The target is a DUF4440 domain-containing protein from Pseudomonas. Its binding site spans helices, strands and nearby loops, and the binder is an antibody Fv.

Target sequence: MKISKACLEPVIHALEASLLERKTRLDRDMLTRLLAQDFVEFGAEGIAWNRSQTIDALLVQDFVQRQITDFQIRILSEKVVLATYRCTVDSPSGTRDSLRSSIWRRLGVDWQMAFHQGTTRAAEI

Starting binder: VH: QVQLVQSGAEVKKPGSSVKVSCKASGGTFRYSSIHWVRQAPGQGLEWIGRILIYNDYTNYNQKFKGRATITADKSTSTAYMELSSLRSEDTAVYYCARDGVDFFTDSGYWGQGTLVTVSS VL: QIQLTQSPSSLSASVGDRVTITCSASSSISLDYWYQQKPGKAPKAWIYFTDNLESGVPSRFSGSGSGTDYTLTISSLQPEDFATYYCQQDYSSPVTFGGGTKVEIK

Numbering runs sequentially along each chain rather than following an antibody scheme. Every effect comes from comparing modelled complexes, so structures and outcomes alike are computed, not measured. Each round alters the template, meaning the best design so far.

Q: Is heavy-chain Asp99→Ile predicted to weaken binding?

A: Yes, it is. Asp99, in CDR-H3, lies at the edge of contact with target Asn50, Ser52 and Gln53. The variant cannot be placed reliably, but a hydrophobic side chain plausibly suits these polar neighbours poorly.

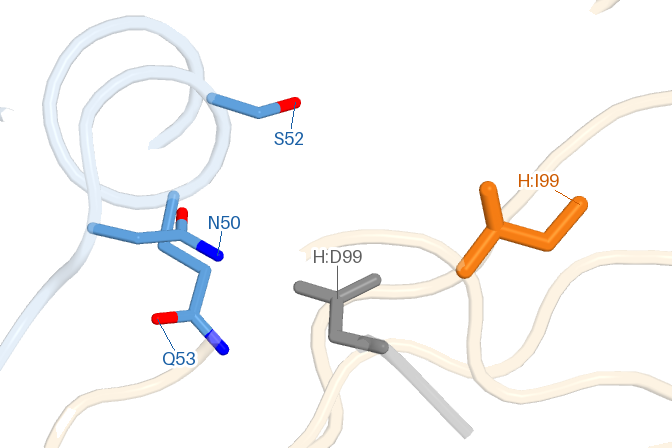
Heavy-chain Asp99→Ile beside target Asn50, Ser52 and Gln53, with the old side chain gray, the new one orange and target residues blue. These views use one predicted model apiece and draw its polar contacts as dashes; the discussion ignores those that don't recur across predictions.

Q: True or false: compared with the template, light-chain Tyr91→Asp changes predicted binding very little.

A: False; predicted binding deteriorates. This CDR-L3 tyrosine rests against target Thr32. The variant's arrangement is uncertain, but a short, charged aspartate probably cannot replace the ring's broad surface.

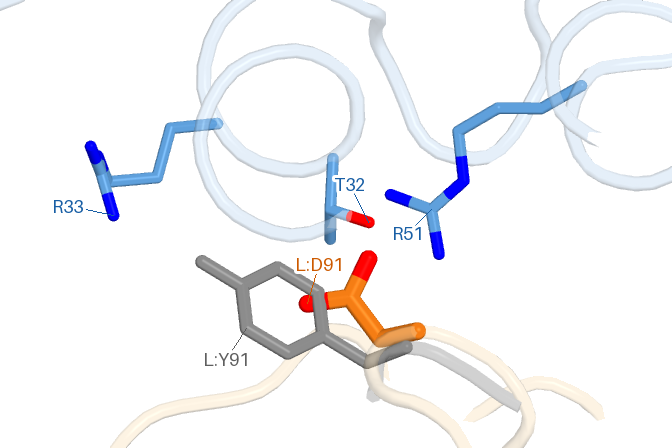
Light-chain Tyr91→Asp, overlaid on the template's pose, near target Thr32, Arg33 and Arg51.

Q: Does the heavy-chain Ser32→Gly/light-chain Tyr91→Arg variant weaken or strengthen the modelled association?

A: It weakens it in the model. Heavy-chain Ser32, in CDR-H1, grazes target Gln53, while light-chain Tyr91 meets target Thr32. Glycine adds flexibility and arginine replaces a ring with a charge, but no dependable structure emerges, and this round cannot separate their effects.

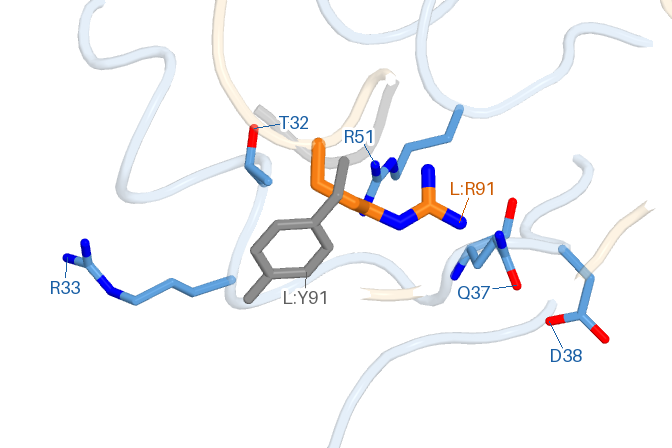
Light-chain Tyr91→Arg, overlaid on the template's pose, near target Thr32, Arg33 and Arg51.

Q: True or false: with light-chain Ser30→Asp, the antibody is no longer predicted to bind as well as the template.

A: False; it is now expected to bind better. In CDR-L1, Ser30 touches target Gln37 and makes a backbone hydrogen bond with it. Aspartate loses that bond, keeps the packing and adds a salt bridge to target Arg51, the likely source of the gain. This variant becomes the template.

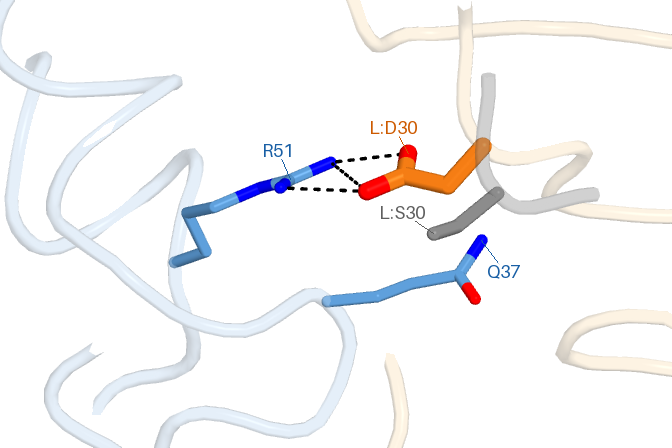
Light-chain Ser30→Asp with target Gln37 and Arg51.

Q: How would you characterise the effect of heavy-chain Leu52→Ile/light-chain Asp90→Ile?

A: Very unfavourable: predicted binding suffers greatly. Heavy-chain Leu52, in CDR-H2, sits against target Trp49, Gln53, Asp56 and Ala57, and light-chain Asp90, in CDR-L3, skims target Arg51 and Ser52. The new contacts are uncertain. Branching nearer the backbone at the first position, lost polarity at the second, or both could be responsible.

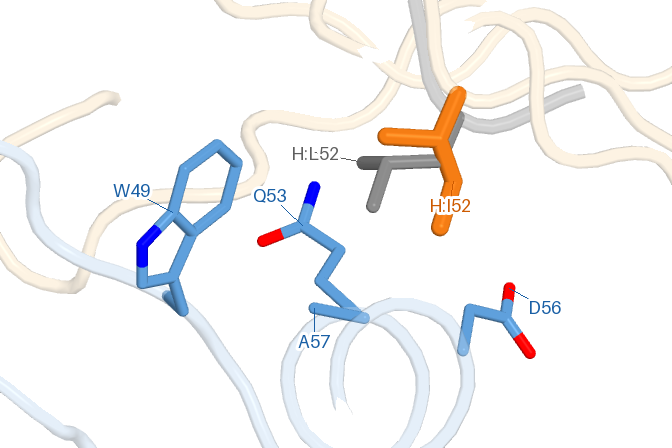
Heavy-chain Leu52→Ile, overlaid on the template's pose, near target Trp49, Gln53, Asp56 and Ala57.

Q: Does heavy-chain Tyr57→Ile weaken predicted binding?

A: No, it is predicted to strengthen it. The CDR-H2 tyrosine lies against target Asp56, Leu59 and Val60; isoleucine contacts Asp56, Ala57 and Val60. A compact aliphatic group may fit this helical surface better.

Elsewhere, heavy-chain Asn59 gains a hydrogen bond to target Asp56, light-chain Tyr91 gains a backbone hydrogen bond to target Thr32, and light-chain Ser93 meets target Arg28, although light-chain Asp32 loses its hydrogen bond to target Gln37. Ile57 is carried forward.

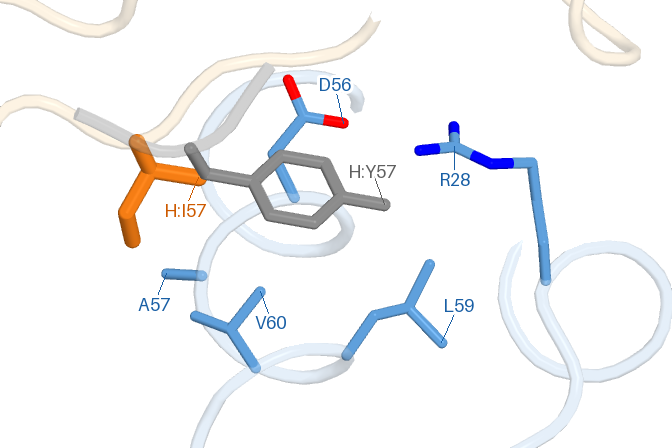
Heavy-chain Tyr57→Ile with target Asp56, Ala57, Leu59 and Val60.

Q: True or false: compared with the template, heavy-chain Leu52→Gln changes predicted binding very little.

A: True. Leucine touches target Trp49 and Gln53. Glutamine gives up Trp49, stays against Gln53 and hydrogen-bonds to its backbone, so a polar bond seems to offset the lost hydrophobic contact. The template keeps leucine.

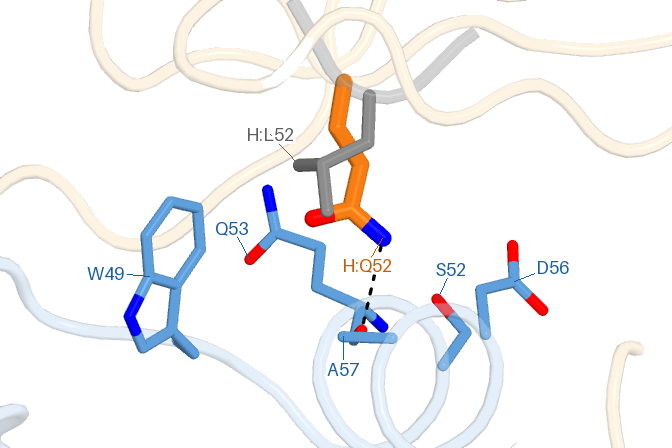
Heavy-chain Leu52→Gln with target Trp49 and Gln53.

Q: Does the heavy-chain Tyr54→Ile/light-chain Asp30→His variant weaken or strengthen the modelled association?

A: It weakens it sharply in the model. Heavy-chain Tyr54, in CDR-H2, hydrogen-bonds to target Glu45 and leans on Ile47 and Trp49, while light-chain Asp30 pairs with target Arg51. The variant has no reliable placement. Isoleucine lacks the ring and hydroxyl, and histidine the negative charge, so either change could be costly.

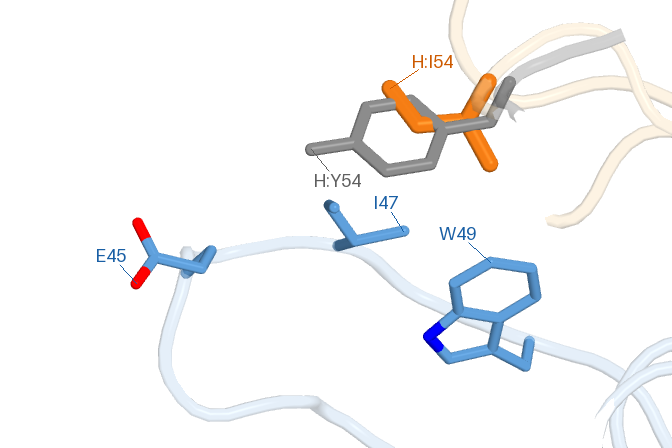
Heavy-chain Tyr54→Ile with target Glu45, Ile47 and Trp49.

Q: True or false: with heavy-chain Arg50→His, the antibody is no longer expected to bind as well as the template.

A: True, it is predicted to bind far less well. Arg50, in CDR-H2, forms a salt bridge with target Asp56 despite the nearby positive charge of target Arg28. Histidine's contacts are unresolved, but being shorter and mostly neutral, it probably cannot maintain that bridge.

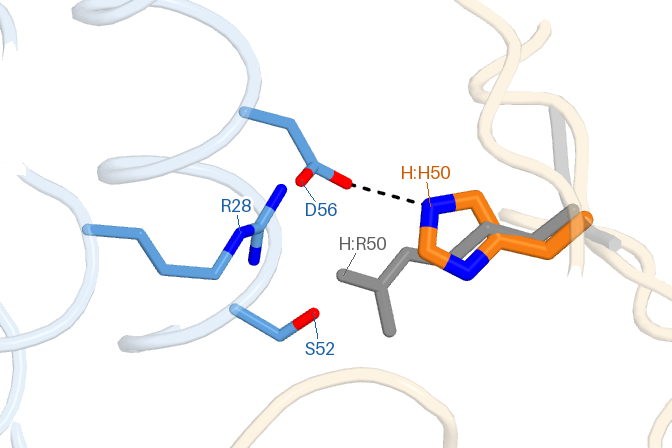
Heavy-chain Arg50→His with target Arg28, Ser52 and Asp56.

Q: How would you characterise the effect of heavy-chain Ser32→Gly alone?

A: Very unfavourable: computed binding falls steeply. Serine only brushes target Gln53, and the variant gives no trustworthy complex, so contacts do not explain the loss. Glycine may loosen the shape of CDR-H1.

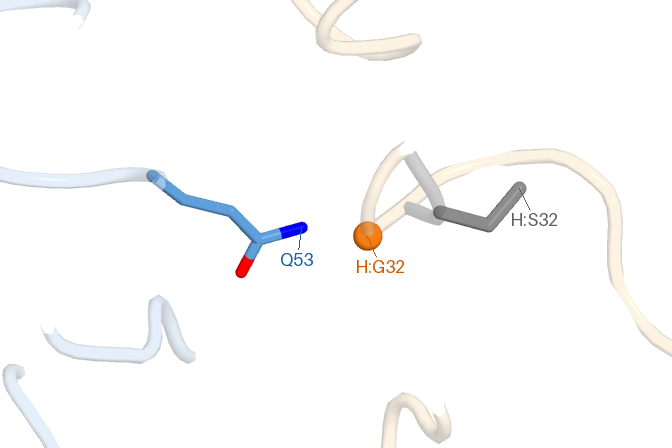
Heavy-chain Ser32→Gly, overlaid on the template's pose, near target Gln53.

Q: Does heavy-chain Tyr31→Gly/Leu52→Gln weaken predicted binding?

A: No, predicted binding strengthens. In CDR-H1, Gly31 loses tyrosine's contact with target Ile47 but keeps the backbone hydrogen bond to target Gln53. Gln52 again trades target Trp49 for a bond to the Gln53 backbone. Heavy-chain Arg30 now meets target Ile47 and light-chain Asp90 hydrogen-bonds to target Ser52, while heavy-chain Phe104 leaves target Ala48.

Gln52 alone makes little difference on this same template, which points to Gly31, by itself or together with Gln52. Removing the ring may let the loop settle. Both changes enter the template.

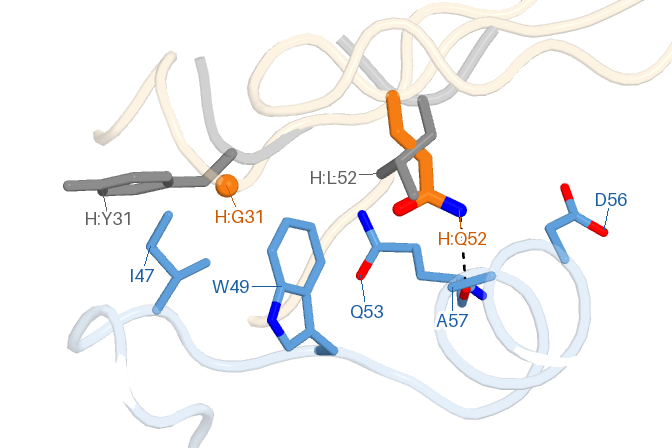
Heavy-chain Tyr31→Gly/Leu52→Gln with target Ile47, Trp49 and Gln53.

Q: True or false: compared with the template, heavy-chain Arg50→Lys/Asp99→His changes predicted binding very little.

A: False; predicted binding deteriorates severely. Arg50 pairs with target Asp56, and Asp99 now hydrogen-bonds to target Asn50. Lysine keeps the charge but has less reach, and histidine is bulkier than aspartate. The resulting structure is uncertain, and neither change can be singled out.

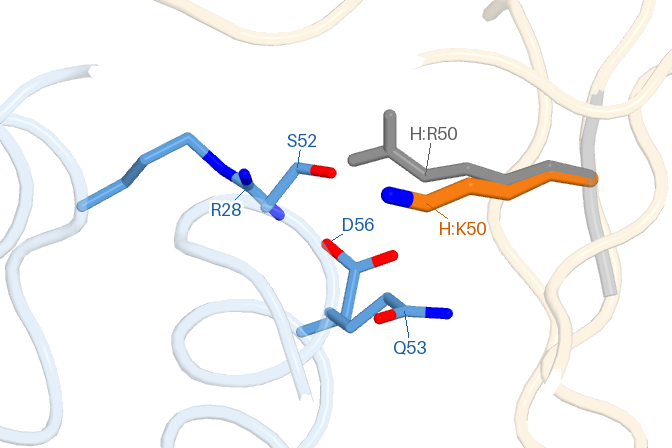
Heavy-chain Arg50→Lys, overlaid on the template's pose, near target Arg28 and Asp56.

Q: Does the light-chain Ser93→Asp variant weaken or strengthen the modelled association?

A: It greatly weakens it in the model. Ser93, in CDR-L3, touches target Arg28, so an acid might seem attractive, yet no convincing complex forms. The contacts leave this unexplained; perhaps the position has room only for a small side chain.

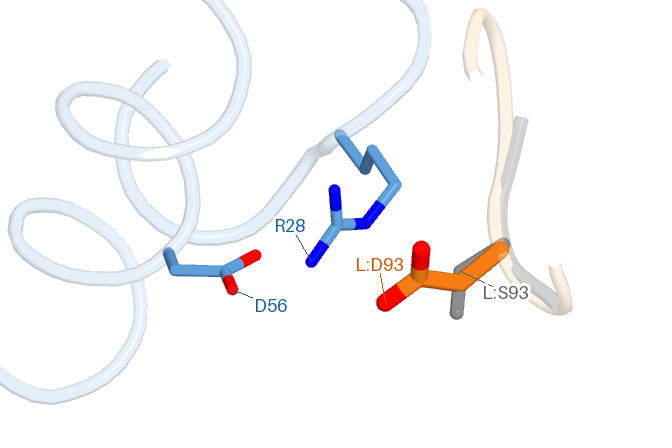
Light-chain Ser93→Asp, overlaid on the template's pose, near target Arg28 and Asp56.

Q: True or false: with heavy-chain Gly31→Val/light-chain Ser93→Trp, predicted binding falls short of the template's.

A: True, it is expected to bind much less well. Heavy-chain Gly31 bonds through its backbone to target Gln53, and light-chain Ser93 lies against target Arg28. Both replacements add bulk, so crowding at either is plausible, though no reliable structure confirms it.

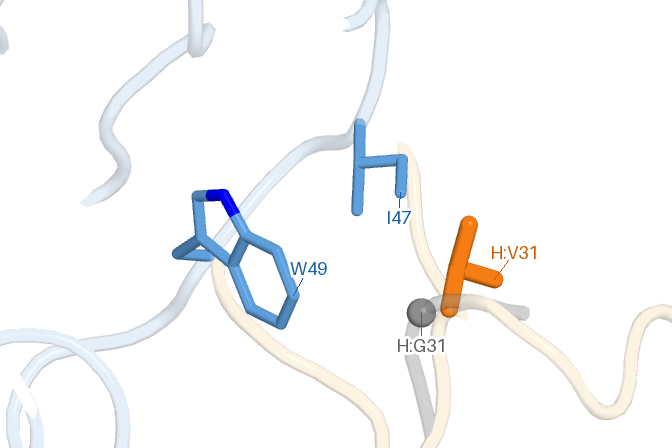
Heavy-chain Gly31→Val, overlaid on the template's pose, near target Ile47 and Trp49.

Q: How would you characterise the effect of heavy-chain Tyr54→Arg?

A: Unfavourable: modelled binding suffers. Tyrosine covers target Glu45, Ile47 and Trp49. Arginine keeps the latter two and hydrogen-bonds to the backbone of target Ala48, but forms no salt bridge with Glu45.

Meanwhile, heavy-chain Asp99 and light-chain Asp90 lose their hydrogen bonds to target Asn50 and Ser52, respectively, and heavy-chain Phe103 leaves target Ala48. These losses appear to outweigh the new bond.

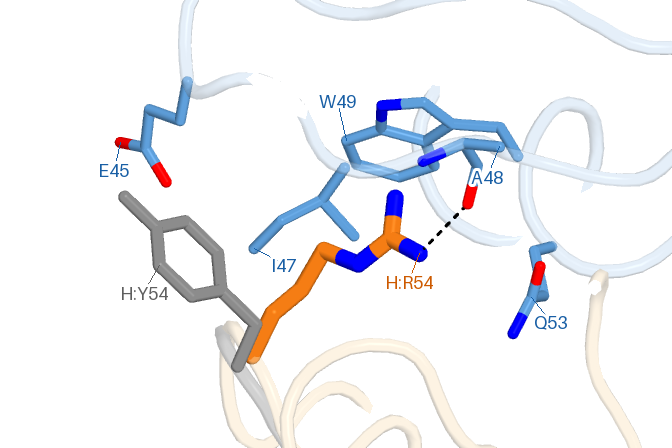
Heavy-chain Tyr54→Arg with target Glu45, Ile47, Ala48 and Trp49.

Q: Is heavy-chain Arg30→Ile/Gly31→Met predicted to weaken binding?

A: Yes, it is. Arg30 rests on target Ile47, which Ile30 scarcely reaches. Met31 contacts Ile47 instead but lacks glycine's backbone bond to target Gln53, and heavy-chain Val101 loses target Val40. CDR-H1 may have shifted, though either change could be the cause.

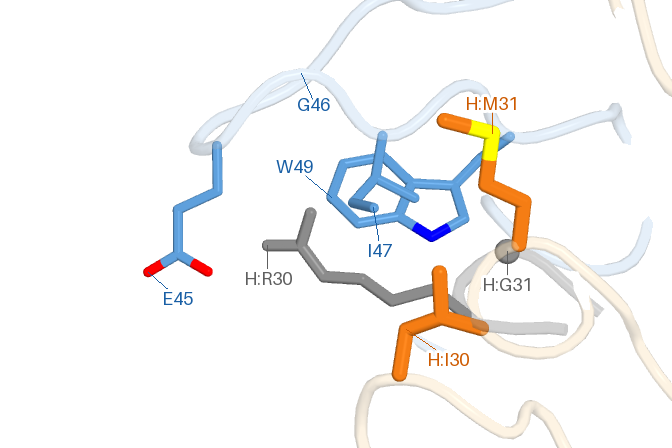
Heavy-chain Arg30→Ile/Gly31→Met with target Glu45, Gly46, Ile47 and Trp49.

The best design of the series carries heavy-chain Tyr31→Gly/Leu52→Gln/Tyr57→Ile and light-chain Ser30→Asp. It is predicted to bind far better than the start, and its interface is modelled with confidence.

Final sequence: VH: QVQLVQSGAEVKKPGSSVKVSCKASGGTFRGSSIHWVRQAPGQGLEWIGRIQIYNDITNYNQKFKGRATITADKSTSTAYMELSSLRSEDTAVYYCARDGVDFFTDSGYWGQGTLVTVSS VL: QIQLTQSPSSLSASVGDRVTITCSASSSIDLDYWYQQKPGKAPKAWIYFTDNLESGVPSRFSGSGSGTDYTLTISSLQPEDFATYYCQQDYSSPVTFGGGTKVEIK

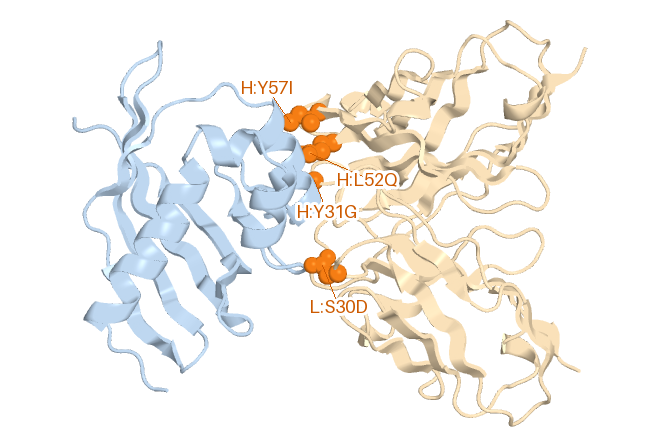
The final complex, with the target pale blue, the binder pale orange and side chains that differ from the start as orange spheres.

Against this target, the predictions favour well-placed charges: heavy-chain Arg50 opposite target Asp56, and light-chain Asp30 opposite target Arg51. They favour aromatic rings at heavy-chain 54, over target Ile47 and Trp49, and at light-chain 91, against target Thr32, with a compact aliphatic residue at heavy-chain 57 beside target Val60. Heavy-chain Val101 and Phe103 cover target Val40 and Phe42, though neither is varied here.

Around target Asn50, Ser52 and Gln53, the preferred design keeps aspartates at heavy-chain 99 and light-chain 90, with heavy-chain Gly31, Ser32 and Gln52; leucine does about as well as glutamine where they are compared alone. The predictions argue against bulk at heavy-chain 31, glycine at heavy-chain 32, a hydrophobic residue at heavy-chain 99 and replacing heavy-chain Arg50. They also discourage adding a charge merely because its opposite lies nearby, as with light-chain Asp93 or heavy-chain Arg54.